The binder, a nanobody, covers a largely helical surface of the hydrogenase maturation factor HypA from Synechococcaceae. The patch has a hydrophobic centre, with charged and polar side chains around it and the target's N-terminus at one edge.

Target sequence: MHEVDMTKCLVLSMNEWRQQHSPALPVVERVHLQVGDFTCVEPDQLLFTWRLAVQNSWLDGAELAIEAVPLVGRCVRCQHTYSPSAETAYRSPCCDHPMEEIVSGRELRIRSVDYSLES

Starting nanobody: EVQLVESGGRLVRTGGSLRLSCAASGSITSNFVAGWFRQAPGKEREVVALISGDGSNPDHADFVKGRFTISRDNAKNTVYLQMNSLKPEDTAVYYCAALSKTKEKLYWGQGTQVTVSS

Here is the predicted structure of the unmutated complex.
């Protein structure tokens, strides 16, 4: 189940982020996450695994705000961008070319963190 | 308020099948993500399967894929786990859980014991 694995990676990233604030003790209120459509991530399931993983941790109570990023490809033949889909076998409409260059849709990254500092 | 009650756990032989049920005392809507978890003695609780509120996009842990199937019936306020090809390693207490997306609150059942003998 890749939502579980993705949540583990997010928690590790937040642990690194926390260390960058040492000796300050940040209290995280919300994590803004970009998730590409080509990651096969189910937002509802990611919210579930996130809530479970942060419970009773230093991240307890932190919300996860997910922004979906659409899949956009670029045809390597003519350089036009297009919206790949399974119905077209992910091929470019202009040149009927296989999807080889992805402009967006593979993101899994923390965009920003809303936090406060406790003494 | 949602209360979850698991049932169906029992002793079965290796290779057997079992269906777990999780009855909810409140209305379960598309607002809830539901799941099955398990905890064997001396091990951490682990996710077995998750399912979205409308029953679409069921997802299963790799160690049960092809053997277990999560489903839900919102008209009956019930979540199911069909367990096939059971192994001794599947012996655990199985817990039902639900996440309310609007309240961001996680609800747990009491657990039901599944024991798989050789």
């Amino acid at each position: 189940m890749h939502e579980v694995d993705m949540t583990k990676c997010l928690v590790l990233s937040m642990n690194e982020w926390r260390q960058q604030h040492s000796p300050a003790l940040p209290v995280v209120e919300r994590v803004h996450l970009q998730v590409g459509d080509f990651t096969c991530v189910e937002p509802d399931q990611l919210l579930f695994t996130w809530r479970l993983a942060v419970q009773n941790s230093w991240l307890d109570g932190a919300e996860l705000a997910i922004e979906a990023v659409p899949l956009v490809g670029r045809c390597v033949r003519c350089q036009h961008t297009y919206s790949p889909s399974a119905e077209t076998a992910y091929r470019s409409p202009c040149c009927d070319h296989p999807m080889e260059e992805i402009v967006s849709g593979r993101e899994l990254r923390i965009r920003s963190v809303d936090y406060s500092l406790e003494s | 308020e949602v209360q979850l009650v698991e049932s169906g756990g029992r002793l079965v032989r290796t290779g057997g099948s079992l269906r777990l049920s999780c009855a909810a005392s409140g209305s379960i809507t598309s607002n809830f993500v539901a799941g099955w978890f398990r905890q064997a003695p001396g091990k951490e609780r682990e996710v077995v399967a998750l399912i979205s509120g409308d029953g679409s996009n069921p997802d299963h842990a790799d160690f049960v894929k092809g053997r277990f199937t999560i489903s839900r019936d919102n008209a009956k306020n019930t979540v199911y786990l069909q367990m096939n090809s059971l192994k001794p390693e599947d012996t655990a207490v199985y817990y039902c859980a639900a996440l309310s997306k609007t309240k961001e609150k996680l609800y747990w059942g009491q657990g039901t014991q599944v024991t798989v003998s050789s």

One target helix supplies D44, Q45, L47, F48, R51 and L52, with M1, E3, V4, E42 and the strand residues E63 and L64 nearby. The nanobody meets this surface with all three CDR loops and part of its framework. Numbering runs sequentially along each chain and follows no antibody scheme.

All structures and outcomes here are computed, with each predicted complex assessed at its interface rather than measured. Each candidate is compared with the template, the best design up to that point.

## Candidate 1

Q: What does N57K do in CDR2?

A: Predicted affinity increases, and K57 enters the template. The asparagine hydrogen-bonds to target E42. Lysine gives up that bond but still lies against E42 and keeps the backbone hydrogen bond to target Q45. New backbone bonds link binder G53 to target D44 and binder E104 to target R51. A positive charge probably suits this acidic edge.

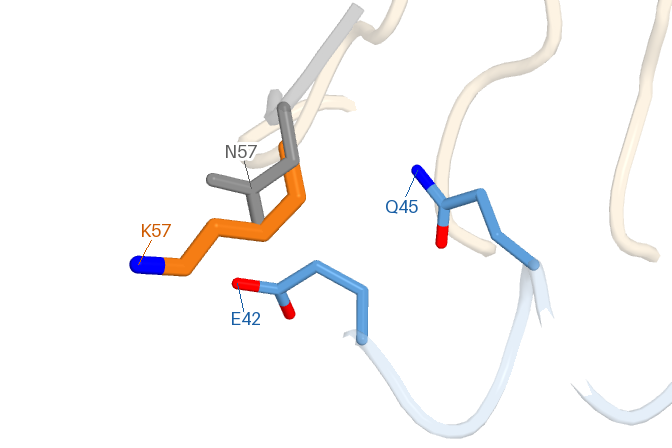
N57K, with the old side chain in gray, the new one in orange, and target E42 and Q45 in blue. Throughout, dashed lines are the polar contacts of just the one model drawn; the description keeps to bonds found in a majority of the models.

## Candidate 2

Q: How does I51Y, also in CDR2, fare?

A: Predicted affinity decreases sharply. The isoleucine only grazes target Q45, yet with tyrosine the nanobody cannot be placed reliably. The large ring may disturb the loop's own packing, though there are no contacts to confirm this.

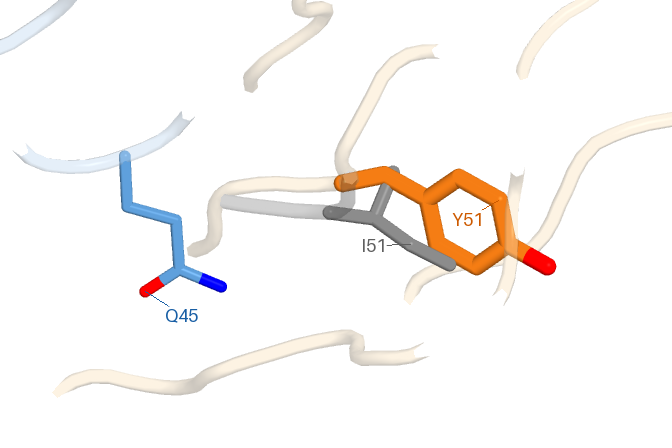
I51Y beside target Q45.

## Candidate 3

Q: What if A34F in CDR1 is paired with I51N?

A: The pair increases predicted affinity, and both substitutions are carried forward. Position 34 merely brushes target F48 before and after. N51 skims target D44 as well as Q45, while binder K57 stops resting on target E42. These marginal contacts do not explain the gain.

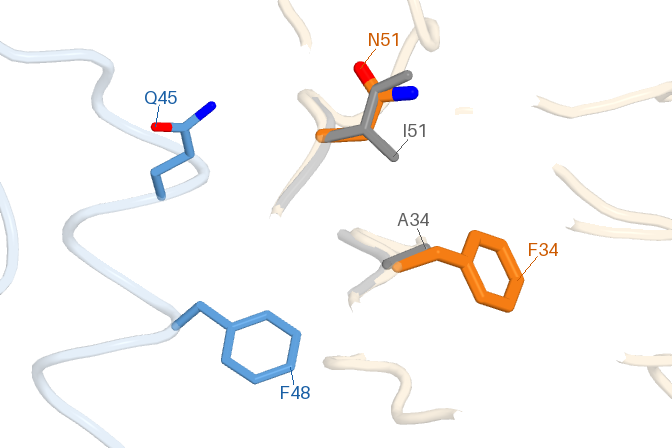
A34F and I51N with target Q45 and F48.

## Candidate 4

Q: What happens when N51I restores the isoleucine?

A: Predicted affinity is about unchanged, so the template keeps N51. I51 again grazes target Q45, and binder K57 regains its contact with target E42. Since either residue serves at position 51, the preceding gain probably comes from F34, perhaps through the shape of CDR1.

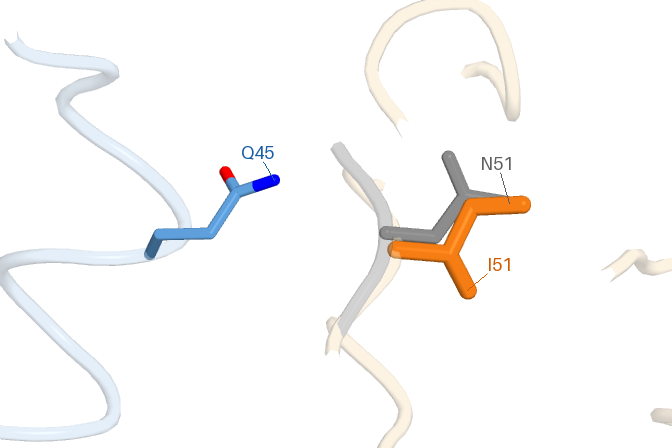
N51I near target Q45.

## Candidate 5

Q: How does CDR1 respond to V33A with F34A?

A: There is a large decrease in predicted affinity. V33 sits against target D44 and F48, whereas A33 scarcely reaches F48, and position 34 remains peripheral. Binder G53 also loses its bond to target D44, and binder V47 and K101 lose contact with target M1 and L47, respectively. Removing bulk may loosen the whole fit, and either substitution could contribute.

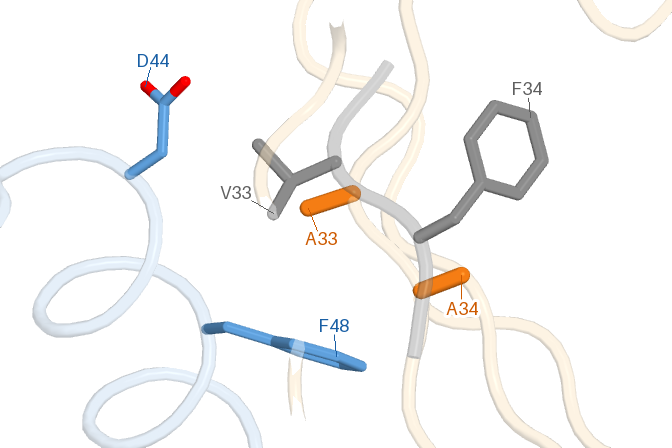
V33A and F34A with target D44 and F48.

## Candidate 6

Q: What follows from L99I in CDR3?

A: Predicted affinity decreases steeply. L99 nestles among target L47, F48 and R51, while its isomer yields no dependable model of the complex. Isoleucine is similarly hydrophobic but branches closer to the backbone, so shape seems to matter here.

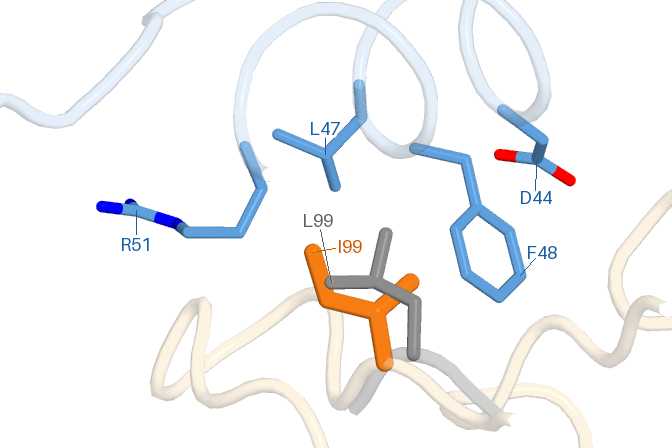
L99I among target D44, L47, F48 and R51.

## Candidate 7

Q: What does adding a side chain through G53N do in CDR2?

A: It greatly decreases predicted affinity. N53 keeps glycine's backbone hydrogen bond to target D44 and adds packing there, and binder K57 touches target E42 again. The contacts do not account for the loss, but the loop may need glycine's small size or flexibility.

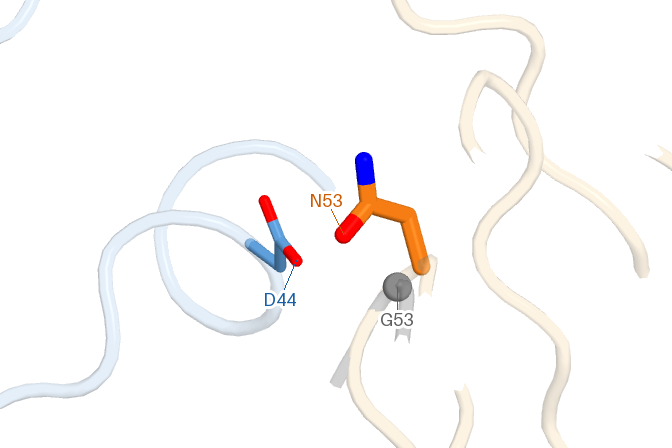
G53N next to target D44.

## Candidate 8

Q: How does K101H in CDR3 compare with the template?

A: Predicted affinity decreases markedly. K101 lies along target D44 and L47 and forms a salt bridge with D44, but the histidine variant has no trustworthy bound arrangement. Shorter and mostly uncharged, histidine probably cannot reproduce that pairing.

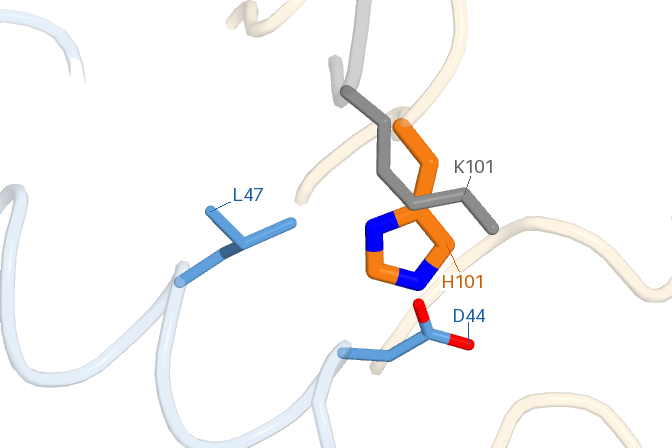
K101H with target D44 and L47.

## Candidate 9

Q: What is the effect of L106Q, further along CDR3?

A: The result is a large decrease in predicted affinity. L106 covers target F48, R51 and L52, and with glutamine the binding position becomes uncertain. A polar amide is probably a poor partner for this mostly greasy stretch of helix.

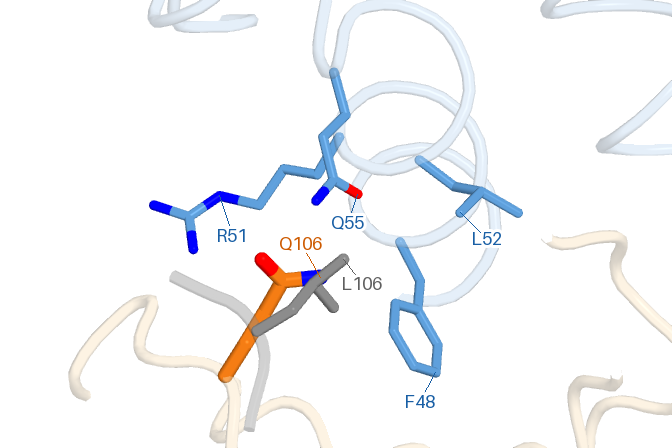
L106Q facing target F48, R51, L52 and Q55.

## Candidate 10

Q: What do L50W and D59N do together in CDR2?

A: Predicted affinity decreases strongly. L50 contacts target M1, Q45 and F48. Tryptophan leaves M1, adds target H2, V4 and T49, and hydrogen-bonds to Q45. N59 replaces a like-charge approach to target E3 with hydrogen bonds to E3 and Q45. However, binder F37, V47 and K101 lose target F48, M1 and L47, respectively. That lost hydrophobic packing may outweigh the new bonds, though neither substitution is tested alone.

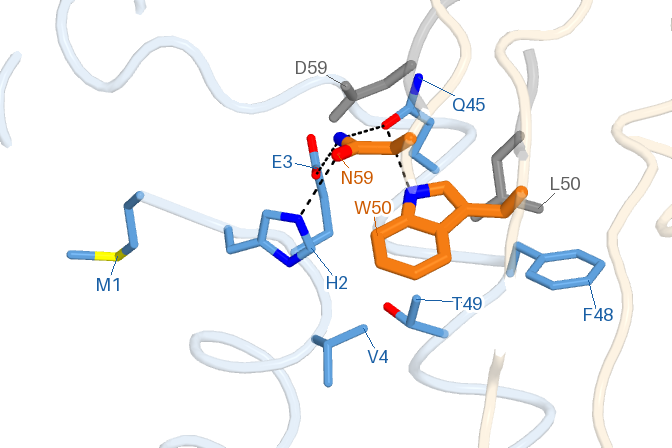
L50W and D59N with target residues including M1, E3, Q45 and F48.

## Candidate 11

Q: What comes of introducing two tyrosines, F34Y and L106Y?

A: Predicted affinity decreases sharply. In the template, F34 hardly meets target F48, while L106 presses on F48, R51 and L52. The variant gives no convincing complex. Tyrosine may be too bulky or polar at either site, and the effects cannot be separated.

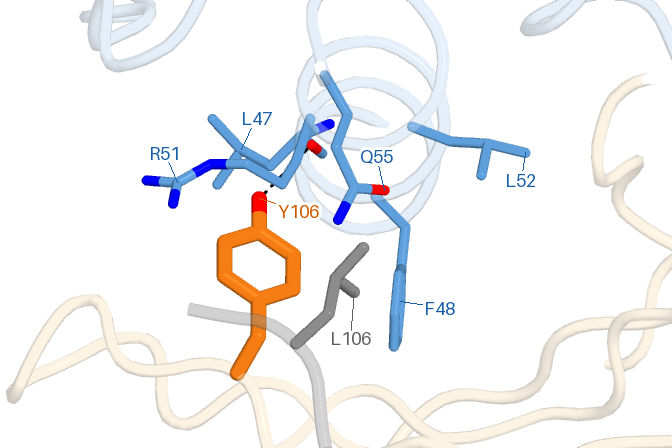
L106Y with target L47, F48, R51, L52 and Q55.

## Candidate 12

Q: How does L50F fare on its own?

A: Predicted affinity decreases. Phenylalanine touches target M1, Q45 and F48 just as leucine does, but binder K57 loses its backbone hydrogen bond to Q45. The rigid ring may nudge CDR2 out of position.

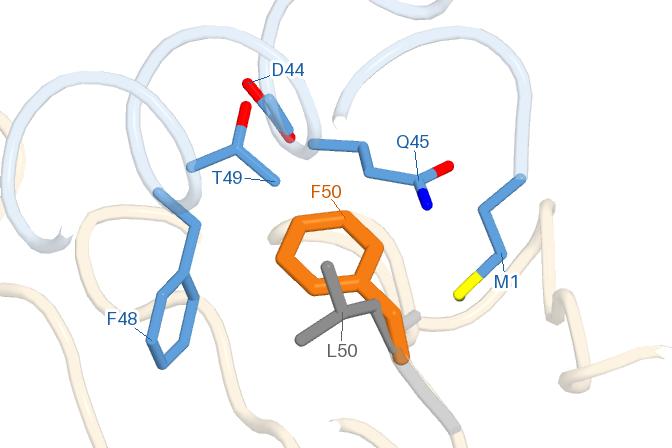
L50F against target M1, Q45 and F48.

## Candidate 13

Q: What if N51I accompanies L99Y?

A: A large decrease in predicted affinity follows. Y99 retains leucine's contacts with target L47, F48 and R51, and position 51 stays marginal. Binder V47 and K57 gain packing, but hydrogen bonds from binder G53 to target D44 and binder E104 to target L64 disappear. As N51I alone is neutral, the tyrosine is the likely cause, perhaps by crowding the helix.

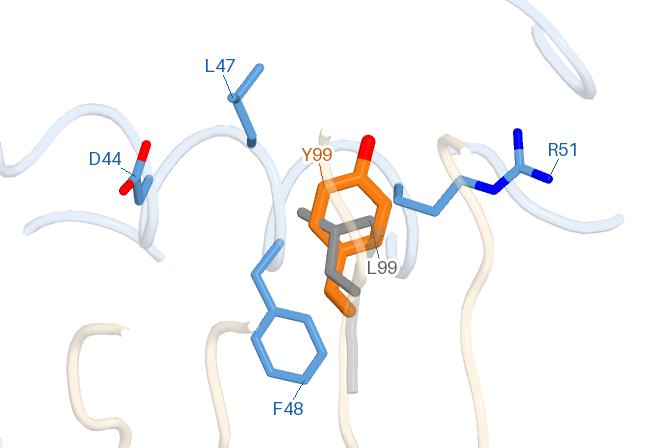
L99Y amid target D44, L47, F48 and R51.

## Candidate 14

Q: What does removing a charge with E104Q do in CDR3?

A: Predicted affinity increases, and Q104 joins the template. E104 forms a salt bridge with target R51 but also sits against the negative target E63. Glutamine trades the bridge for a hydrogen bond, keeping the packing on E63 and the backbone bonds with target R51 and L64. Relief of charge repulsion plausibly explains the gain.

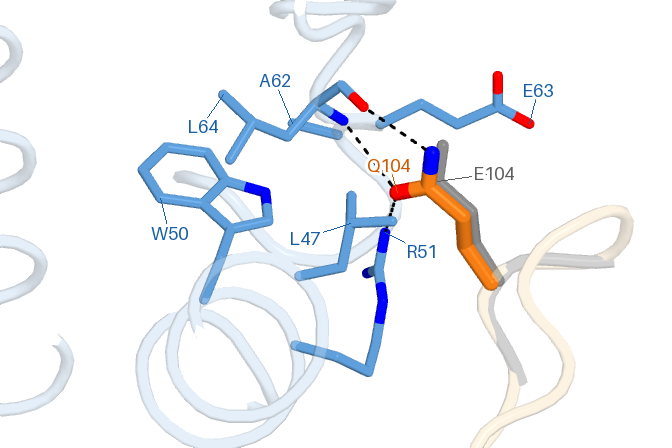
E104Q near target R51, E63 and L64.

## Candidate 15

Q: How do V33N and G53K affect the design?

A: Together they greatly decrease predicted affinity. N33 keeps valine's contact with target F48 but not with D44, and K53 only brushes D44, without glycine's backbone bond. Both positions lose their hold on that aspartate, so either may be responsible. Placing a lysine near an acid does not guarantee a salt bridge.

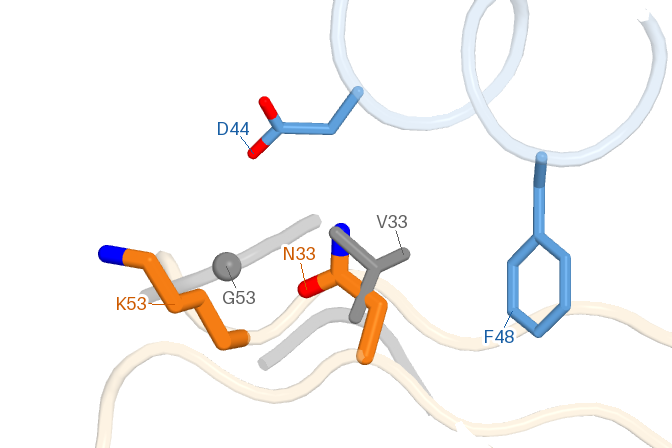
V33N and G53K beside target D44 and F48.

## Candidate 16

Q: What happens when D59I and K101W replace two charged residues?

A: Predicted affinity decreases steeply. D59 rests on target M1 near the like-charged E3, and K101 pairs with target D44 while touching L47. The variant's placement is too uncertain to read. Loss of the salt bridge would fit the K101H result, but D59I may contribute.

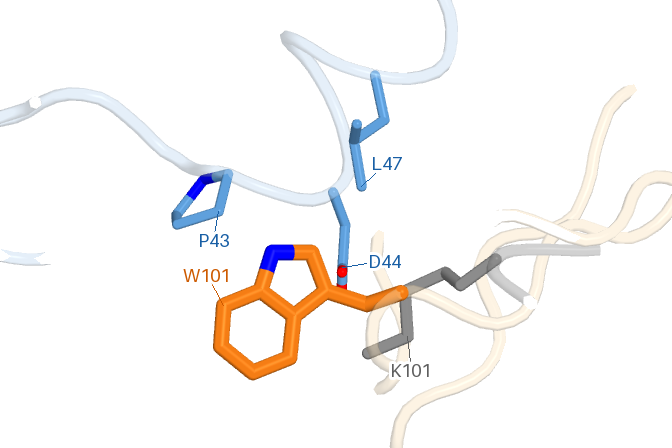
K101W with target P43, D44 and L47.

## Candidate 17

Q: What does the shorter, acidic side chain of Q104D do?

A: Predicted affinity holds roughly steady, and Q104 stays. Aspartate keeps the backbone bond to target R51 and forms a salt bridge with it, but no longer reaches target E63 or L64. Binder A97 also loses target F48. A bridge without close repulsion from E63 may offset these losses.

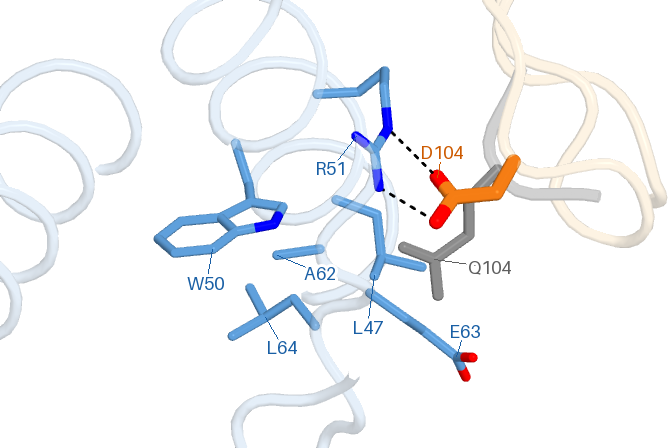
Q104D alongside target R51, E63 and L64.

## Candidate 18

Q: How does A97M fare at the base of CDR3?

A: It decreases predicted affinity. Alanine contacts target F48, and methionine extends to L52 as well. Binder V47, K57 and Q104 also gain packing on target V4, E42 and L47, respectively. These additions leave the decrease unexplained, although a long side chain could strain a tight space.

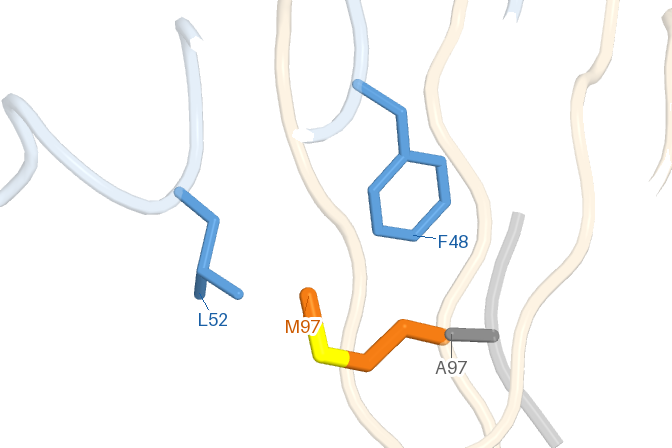
A97M against target F48 and L52.

## Candidate 19

Q: What results from L50H with N51S in CDR2?

A: Predicted affinity decreases. H50 keeps target M1 and Q45 and hydrogen-bonds to Q45, but loses F48, while S51 lacks even asparagine's faint contact. The framework gains contacts with target V4, L52 and Q55, yet binder F37, G53 and K101 lose their links to target F48, D44 and L47, respectively. Poorer coverage of F48 is a plausible cause, though the substitutions are not tested separately.

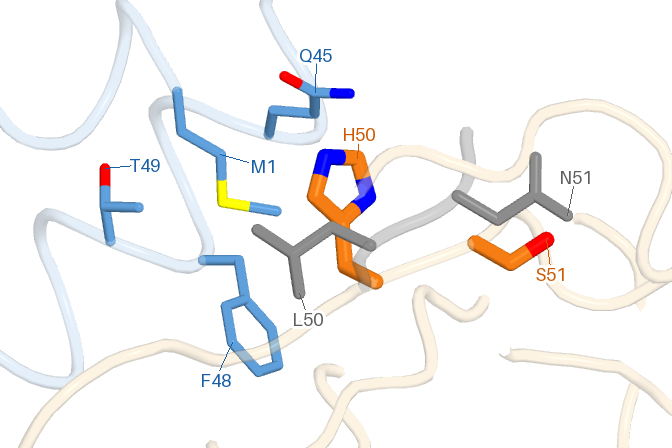
L50H and N51S with target M1, Q45, F48 and T49.

## The overall picture

The best design is candidate 14, carrying A34F, I51N, N57K and E104Q. Its predicted affinity is far higher than the starting nanobody's, and its interface is modelled with moderate confidence.

Final sequence: EVQLVESGGRLVRTGGSLRLSCAASGSITSNFVFGWFRQAPGKEREVVALNSGDGSKPDHADFVKGRFTISRDNAKNTVYLQMNSLKPEDTAVYYCAALSKTKQKLYWGQGTQVTVSS

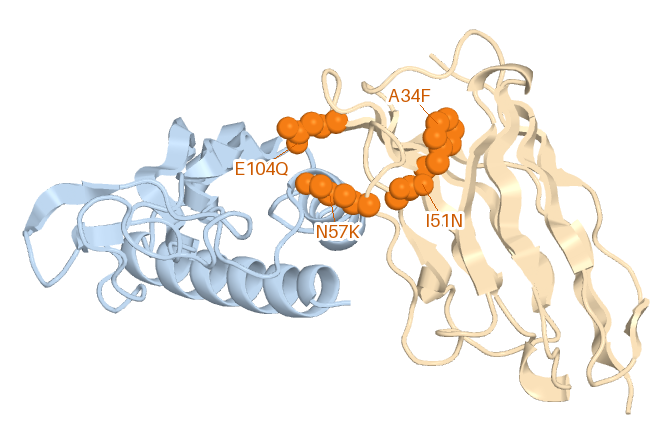
The final complex, with the target in pale blue, the binder in pale orange, and side chains that differ from the start as orange spheres.

The predictions favor a closely fitted hydrophobic cover over target F48 and its neighbours, made by binder V33, F37, L50, A97, L99, L106 and W108. Leucine fares best among the residues tried at 50, 99 and 106, and alanine is preferred to methionine at 97. Just outside the interface, phenylalanine appears helpful at 34, while 51 accepts asparagine or isoleucine but not tyrosine.

At the acidic rim, the models favor lysines at binder 57 and 101, which form salt bridges with target E42 and D44 in the final complex, and glycine at 53 for its backbone bond to D44. Binder 104 does best with glutamine or aspartate, each engaging target R51 without putting a negative charge against E63.

The predictions argue against enlarging the central side chains, making them polar, changing the branching at 99 or replacing K101. Added contacts alone are a poor guide, since several candidates gain them while predicted affinity decreases.